Client: The target is a bacterial retroviral-like aspartic protease.

Target sequence: MSIIRIPLRFTGSKGEKIVYALFDSGATYSCLSTETANEIETPVKLYEPLRIATASESHCVVVEEAMRADFYHDDIRLSDEFMVVPGLSEEAIIGINTLQKWRIKLDFEHDKVIVNPKVAEYILKDLKEPRNKGQRKVE

Starting minibinder sequence: VRFLTDAESDRQIRRYRREAANPRYSKQERLYAAALVERYEEYKRLMRRTGGRRTPANVRAARKLRRLIGDIERRLRAAQ

The predicted pose of the binder on its target:
């Protein structure tokens, strides 16, 4: 079985970075390494630290910070909370919570990540449309 | 692990910038190329920061970047 790692464009308050992300349905939380996270955003301190089991399951990592970030695949804007993990061997891990949130499908045979553009549509009830409608969203 | 010179990194940056802008490549292929531009630029910043000094920490950082670059290059070639 092949491993899916692809570059994704991440954006946050500090700008953007193309992040090489591992898609891992065996991970509960999506994560960013401390270095990667700080290039994109200023992480927020968790009220209570979160313990995350490592792949070895003999160790836990204590996560003290998280951040919200947008990331893009095939020009589809996605988003989630990312745990900021010191010493993470990957730049980013996209975990099952994010895969399920956006109904992301993994094609391990072709090393592809599949996102239906329609799942990224957002409709807010009872809000007036923005006055700058000249830049219409197409999706 | 040998440190890349700025000239070596610049050649790859120019190459991958062209590939990142090539409309005949898929969006994903162009993104692999853009990621490689960023990693070679990061490599150059590392060499500037360290002055090329081969402390164990600097060698580890350079090796990590070289391995990452290699993995992305292999994935880009496989996608073409």
């Amino acid at each position: 079985m092949s491993i899916i790692r692809i570059p994704l464009r991440f954006t946050g308050s500090k700008g953007e970075k193309i992040v090489y992300a591992l898609f891992d349905s065996g991970a509960t939380y999506s994560c960013l390494s401390t270095e990667t996270a700080n290039e994109i955003e200023t992480p927020v301190k968790l009220y209570e630290p979160l313990r995350i089991a490592t792949a070895s399951e003999s160790h836990c990592v204590v996560v003290e910070e998280a951040m919200r970030a947008d990331f893009y695949h095939d020009d589809i804007r996605l988003s989630d909370e990312f745990m900021v993990v010191p010493g993470l061997s990957e730049e980013a891990i996209i975990g099952i919570n994010t895969l399920q949130k956006w109904r992301i499908k993994l094609d391990f045979e072709h090393d592809k990540v599949i996102v239906n553009p329609k799942v990224a549509e957002y409709i807010l009830k009872d809000l007036k449309e923005p006055r700058n409608k000249g830049q219409r969203k197409v999706e | 692990v040998r440190f890349l010179t700025d000239a070596e990194s610049d050649r790859q940056i120019r190459r991958y910038r062209r590939e990142a802008a090539n409309p005949r490549y898929s969006k994903q292929e162009r993104l692999y190329a853009a990621a490689l531009v960023e990693r070679y630029e990061e490599y150059k910043r590392l060499m500037r920061r360290t002055g090329g000094r081969r402390t164990p920490a600097n060698v580890r950082a350079a090796r990590k970047l070289r391995r990452l670059i290699g993995d992305i290059e292999r994935r880009l070639r496989a996608a073409q």

Consultant: Every structure and binding outcome here is predicted by computation rather than measured.

Client: What does p.Leu31Val do in the binder's second helix?

Consultant: It is predicted to impair binding. Valine still rests against target Pro7 and Ile18, but its shorter side chain may cover them less well. Binder Arg75 also loses a hydrogen bond to the target's Ile3 backbone, which may be incidental. The starting design remains the running best.

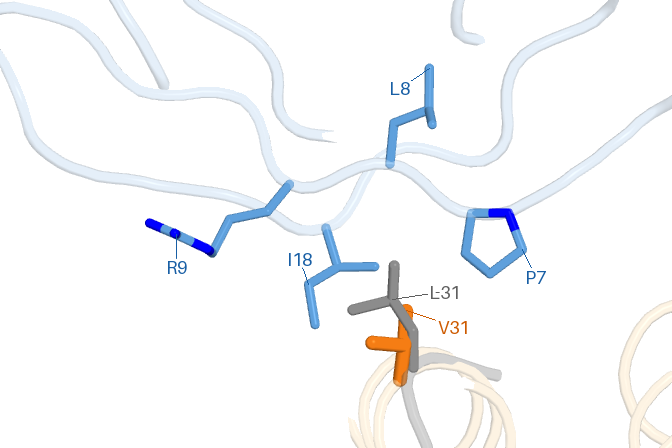
Binder p.Leu31Val, with the old side chain gray, the new one orange, and target Pro7, Leu8, Arg9 and Ile18 blue. These views use one predicted model apiece and draw its polar contacts as dashes; the description keeps to bonds found in a majority of the models.

Client: And p.Leu68Val, in the third helix?

Consultant: Predicted binding is about the same, so leucine stays. Valine keeps the contact with target Tyr20 but no longer reaches Glu91. Elsewhere, gains may offset losses: binder Lys64 gains a hydrogen bond to the target's Ser89 backbone, for instance, while binder Asp71 loses one to Tyr20.

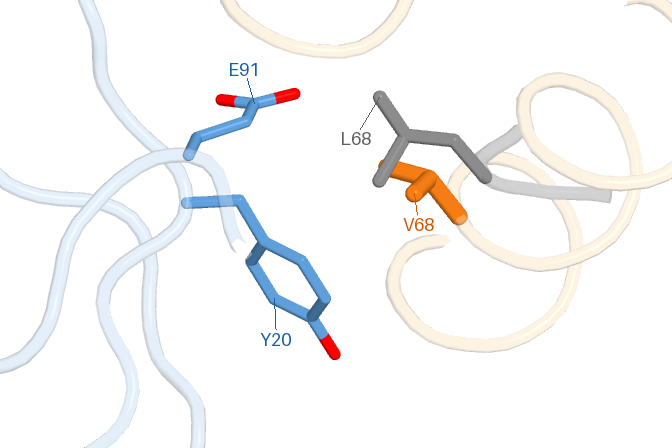
Binder p.Leu68Val beside target Tyr20 and Glu91.

Client: What about p.Leu31Phe, p.Asp71Glu and p.Arg75Ala together?

Consultant: That variant is less likely to bind, by the model, and has no reliable placement on the target. Alanine cannot keep arginine's salt bridge to target Asp111, and the larger side chains at binder positions 31 and 71 may fit poorly. No single mutation can be blamed.

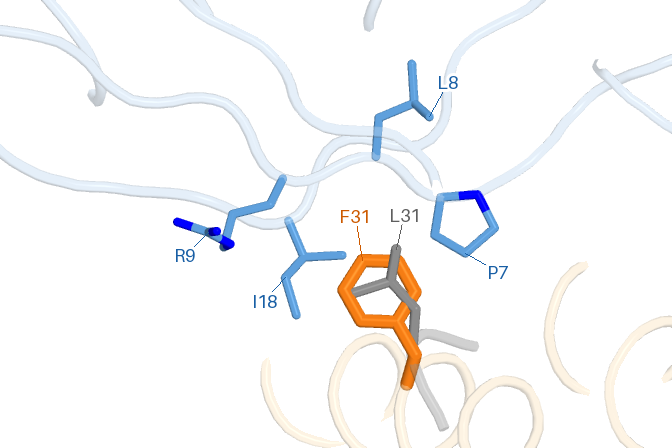
Binder p.Leu31Phe beside target Pro7, Leu8, Arg9 and Ile18.

Client: How do p.Lys27Asp, p.Ile72Phe and p.Arg75Ile fare?

Consultant: They are predicted to destabilize the complex greatly, leaving its arrangement uncertain. Binder Lys27 and Arg75 pair with target Asp75 and Asp111, respectively. Reversing one positive charge and removing the other plausibly costs both salt bridges, while phenylalanine may crowd target Tyr20.

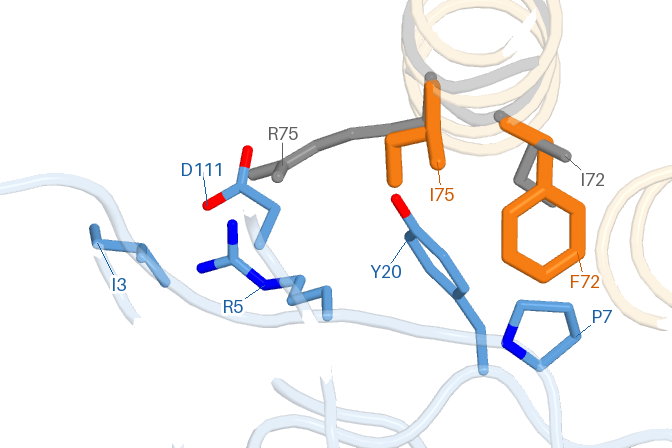
Binder p.Arg75Ile and p.Ile72Phe, laid onto the earlier pose, with target Arg5, Tyr20 and Asp111.

Client: What happens with p.Tyr32Val?

Consultant: The mutation is predicted to impair binding. Binder Tyr32 lies against target Pro7, and aromatic rings often stack well on proline. Valine probably cannot replace that broad surface, though its contacts cannot be modelled confidently.

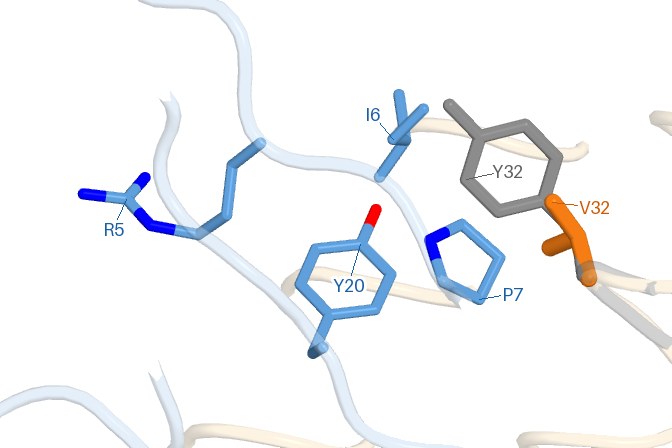
Binder p.Tyr32Val beside target Arg5, Ile6, Pro7 and Tyr20.

Client: And p.Leu31Tyr?

Consultant: By the model, this variant is less likely to bind, and no dependable docking emerges. Since smaller valine and larger tyrosine both fall short, leucine seems well sized for the surface of target Pro7 and Ile18.

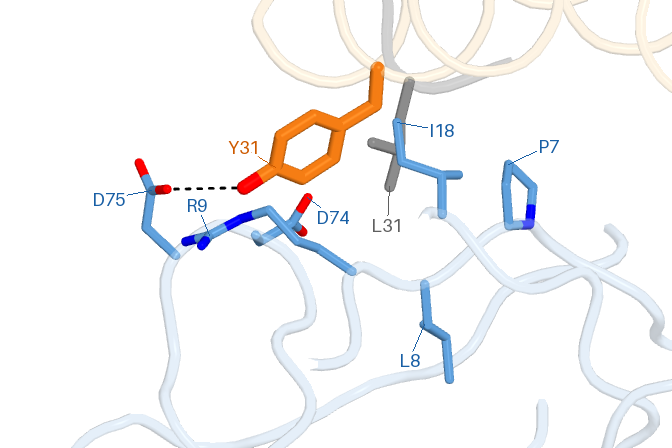
Binder p.Leu31Tyr with target Pro7, Ile18, Asp74 and Asp75.

Client: What does p.Ile72Leu do?

Consultant: It leaves predicted binding essentially unchanged, and isoleucine stays. Both isomers give target Tyr20 a hydrophobic partner. Binder Arg75 again loses its hydrogen bond to target Ile3, suggesting that this bond matters little.

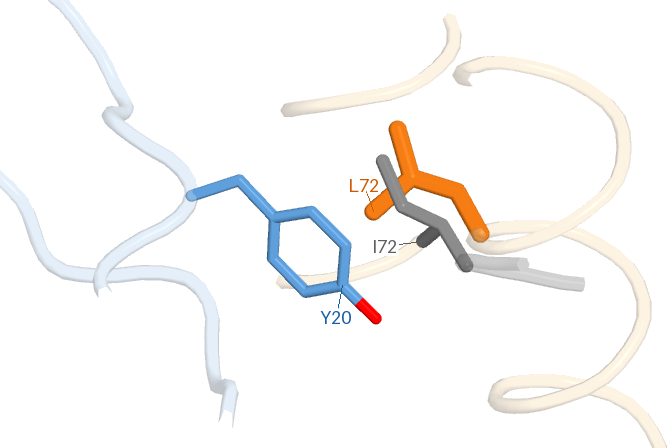
Binder p.Ile72Leu beside target Tyr20.

Client: How about p.Leu46Arg?

Consultant: The modelled complex is about as stable as before. Neither side chain at this second-helix position touches the target consistently, which may be why the added charge is tolerated. The starting design is still the running best.

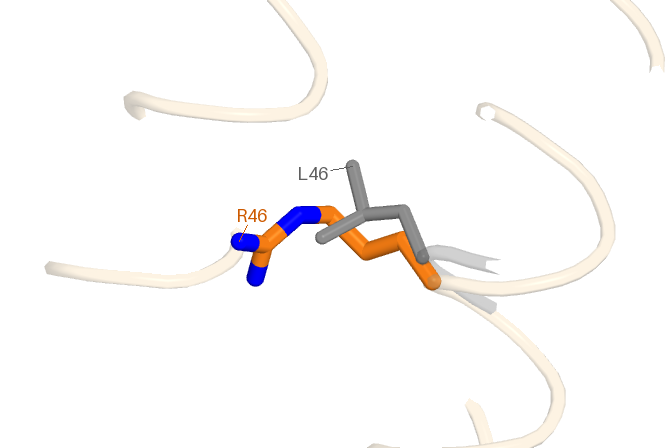
Binder p.Leu46Arg, with no target residue close enough to draw.

Client: And p.Glu42Asp?

Consultant: This is predicted to improve binding, and the variant becomes the running best. Either acid, on the second helix, forms a salt bridge with target Lys17 while sitting near the like charge of target Glu39. The contacts therefore don't explain the gain; perhaps the shorter side chain gives up less freedom on pairing.

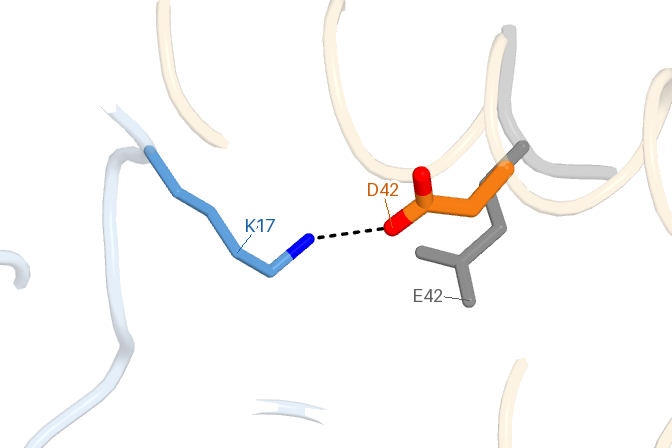
Binder p.Glu42Asp beside target Lys17.

Client: From there, what do p.Ala35Phe, p.Asp42Gln and p.Arg75Ile do?

Consultant: They make the design far less likely to bind, by the model, with no trustworthy pose. Binder Ala35 just grazes target Pro7 and Ile18, where a ring may not fit. The other mutations remove the charges that pair with target Lys17 and Asp111. Any of these could contribute.

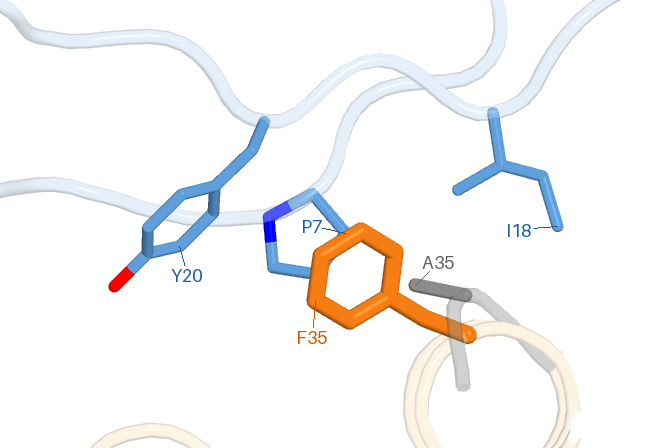
Binder p.Ala35Phe beside target Pro7, Ile18 and Tyr20.

Client: What about p.Gln28Ile, p.Glu29Leu and p.Tyr43Phe?

Consultant: Together they are predicted to stabilize the complex, and all three second-helix mutations join the running best. Binder Gln28 only brushes target Ile6, Pro7 and His73, whereas isoleucine settles against Pro7, plausibly extending the hydrophobic contact. Binder positions 29 and 43 make no lasting target contact before or after, and binder Lys64 gains a hydrogen bond to the target's Leu88 backbone. The credit belongs to the set.

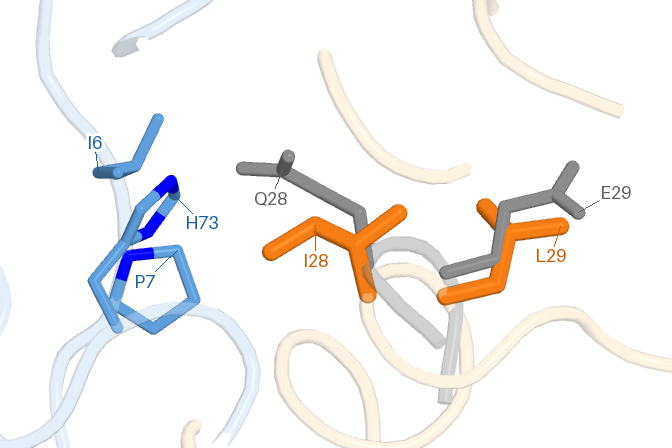
Binder p.Gln28Ile and p.Glu29Leu, with target Ile6, Pro7 and His73.

Client: How does p.Leu68Tyr fare?

Consultant: It is predicted to impair binding. Tyrosine keeps leucine's contact with target Glu91 and adds hydrogen bonds to the target backbone at Ser89 and Glu91, but leaves Tyr20. The new bonds may not repay the cost of accommodating a bulky, polar ring.

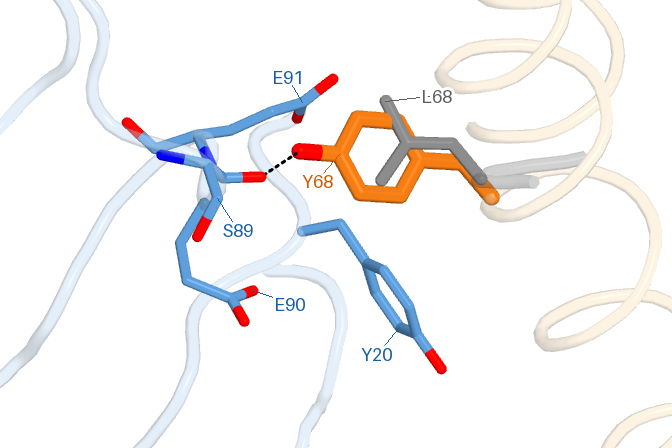
Binder p.Leu68Tyr beside target Tyr20, Ser89, Glu90 and Glu91.

Client: And p.Ala35Ser, p.Asp42Glu and p.Ile72Leu?

Consultant: The combination is predicted to destabilize the complex, and the binder sits differently. Serine still meets target Ile18, but binder residue 42 loses its salt bridge to target Lys17 while staying near the target's negative Glu91. Binder residue 72 moves from target Tyr20 to Pro7. Even conservative mutations can together shift a pose.

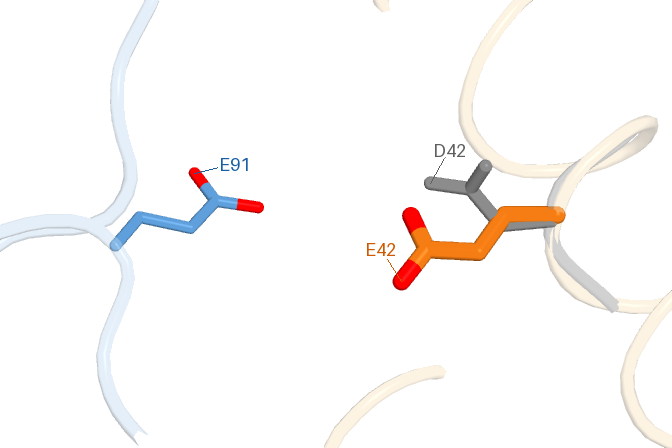
Binder p.Asp42Glu near target Glu91, with the old binder laid onto the new pose.

Client: What comes of p.Ala35Phe, p.Arg39Lys and p.Lys64Ile?

Consultant: They are predicted to impair binding severely, and the new contacts are uncertain. Binder Arg39 both bonds to the target's Ile18 backbone and pairs with target Glu91, a double role lysine may not manage. Isoleucine's side chain cannot hydrogen-bond to target Leu88. Phenylalanine at binder position 35 again accompanies a large loss, but is never tested alone.

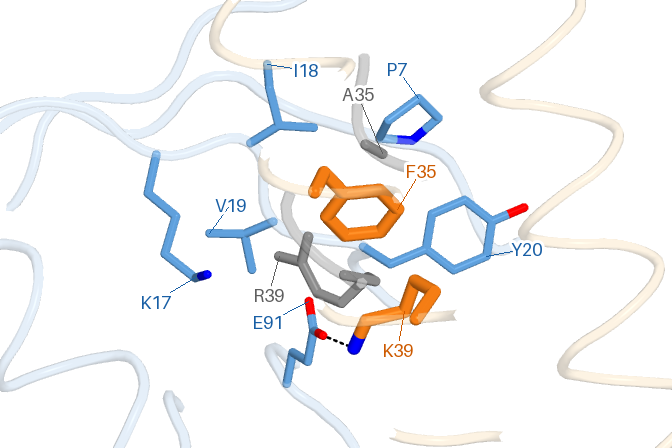
Binder p.Arg39Lys and p.Ala35Phe, with target Pro7, Lys17, Ile18 and Glu91.

Client: How about p.Leu68Thr, p.Asp71Thr and p.Ile72Tyr?

Consultant: By the model, this variant is far less likely to bind. Binder Thr68 loses target Tyr20 and only skims Glu91. Binder Thr71 still touches Tyr20, but lacks aspartate's hydrogen bond to it and salt bridge to target Arg5. Binder Arg39 also loses its salt bridge, and Lys64 its hydrogen bond. These losses apparently outweigh new hydrogen bonds from binder Tyr72 to target Glu91 and the Tyr20 backbone, plus a salt bridge from binder Lys27 to target Asp74.

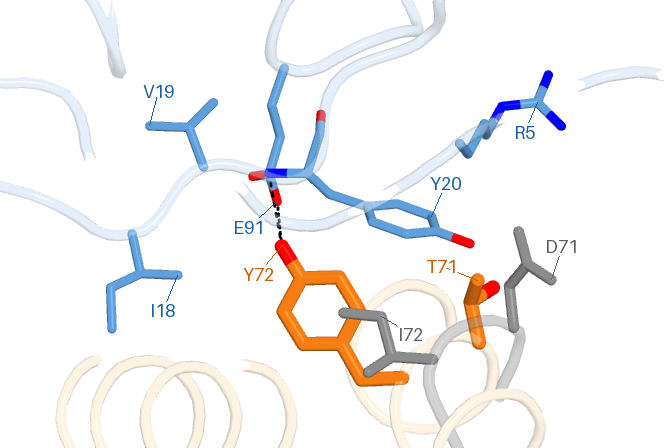
Binder p.Ile72Tyr and p.Asp71Thr, with target Arg5, Tyr20 and Glu91.

Client: What do p.Leu31Phe, p.Tyr32Trp and p.Arg75Glu do?

Consultant: They are predicted to destabilize the complex greatly, and no convincing placement remains. The larger rings may crowd target Pro7, and tryptophan may forfeit tyrosine's hydrogen bond to the target's Arg5 backbone. Glutamate would also turn attraction to target Asp111 into repulsion. These effects cannot be separated.

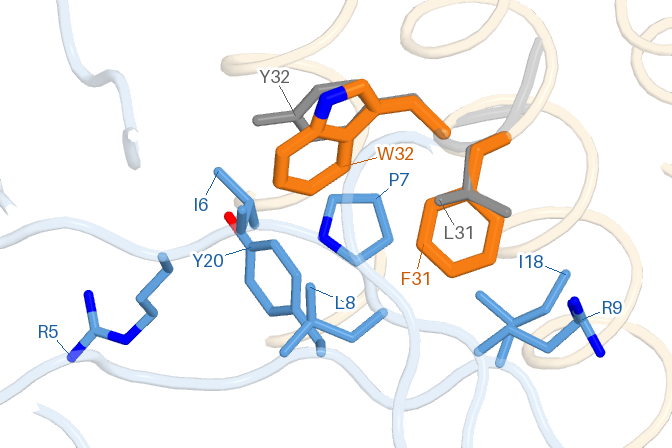
Binder p.Leu31Phe and p.Tyr32Trp, laid onto the earlier pose, with target Arg5, Pro7 and Ile18.

Client: And p.Leu68Ala?

Consultant: Predicted binding holds about level, so the running best keeps leucine. Alanine loses target Tyr20 and hardly reaches Glu91, suggesting that leucine's packing is dispensable. Tyrosine's trouble here is thus more plausibly its bulk than a lost contact.

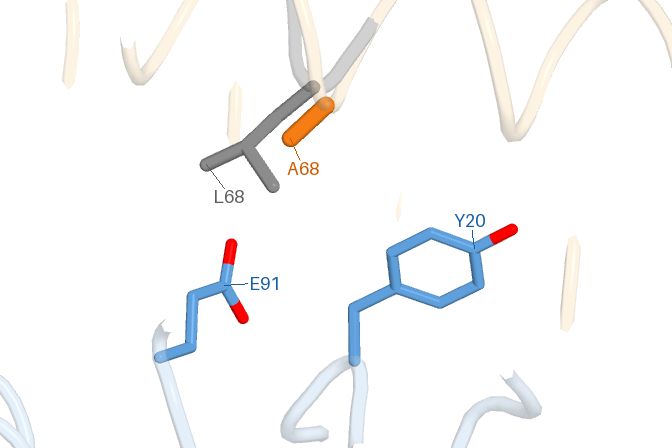
Binder p.Leu68Ala beside target Tyr20 and Glu91.

Client: What about p.Ile69Met?

Consultant: It is predicted to improve binding and is carried forward. Neither residue at this third-helix position makes consistent contact with the target, so direct contacts don't explain the result. An effect on the packing of the binder's own helices is one possibility.

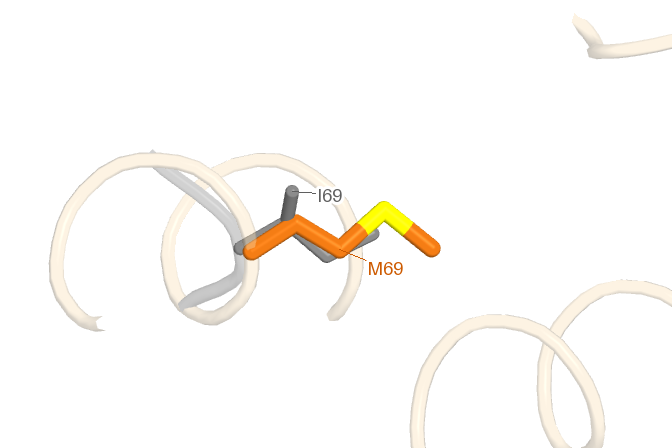
Binder p.Ile69Met, with no target residue close enough to draw.

Client: Where does that leave the design?

Consultant: The overall best carries p.Gln28Ile, p.Glu29Leu, p.Glu42Asp, p.Tyr43Phe and p.Ile69Met. By the model, it is far more likely to bind than the starting design, and its interface is confidently predicted.

Final sequence: VRFLTDAESDRQIRRYRREAANPRYSKILRLYAAALVERYEDFKRLMRRTGGRRTPANVRAARKLRRLMGDIERRLRAAQ

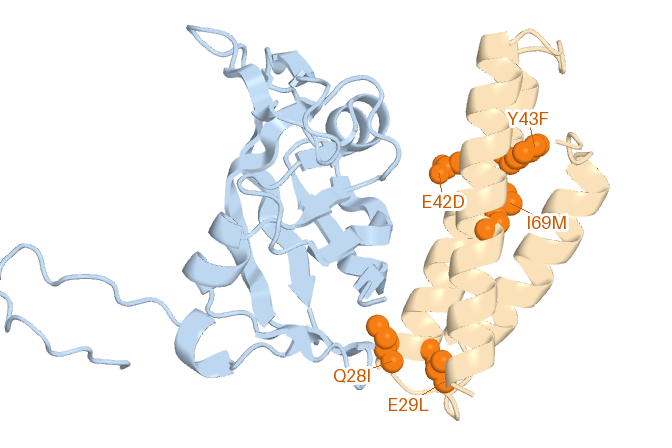
The final complex, with the target pale blue, the binder pale orange, and side chains that differ from the start as orange spheres.

Client: What does this target want from a binder?

Consultant: The predictions favor a hydrophobic face on the second helix, with binder Ile28, Leu31, Tyr32 and Ala35 covering target Pro7 and Ile18. That means leucine at 31, tyrosine's ring at 32 and probably something small at 35. On the third helix, they favor isoleucine or leucine at 72 against target Tyr20, with binder Asp71 bonding to both that tyrosine and target Arg5. Binder position 68 tolerates valine or alanine.

Around this core, they favor complementary charges: binder Lys27 with target Asp75, binder Arg39 with target Glu91, and binder Asp42, in preference to glutamate, with target Lys17. Binder Glu38 and Arg39 hydrogen-bond to the target backbone at Ile18, as binder Lys64 and Arg67 do at Leu88 and Ser89. Binder Arg75 is less certain: every variant replacing it fares worse, but each has other mutations, and its salt bridge is absent from the final interface.

The predictions argue against rings at binder positions 31 and 68, and more tentatively against rings at 35 and 72 or removing paired charges, changes seen only in combination.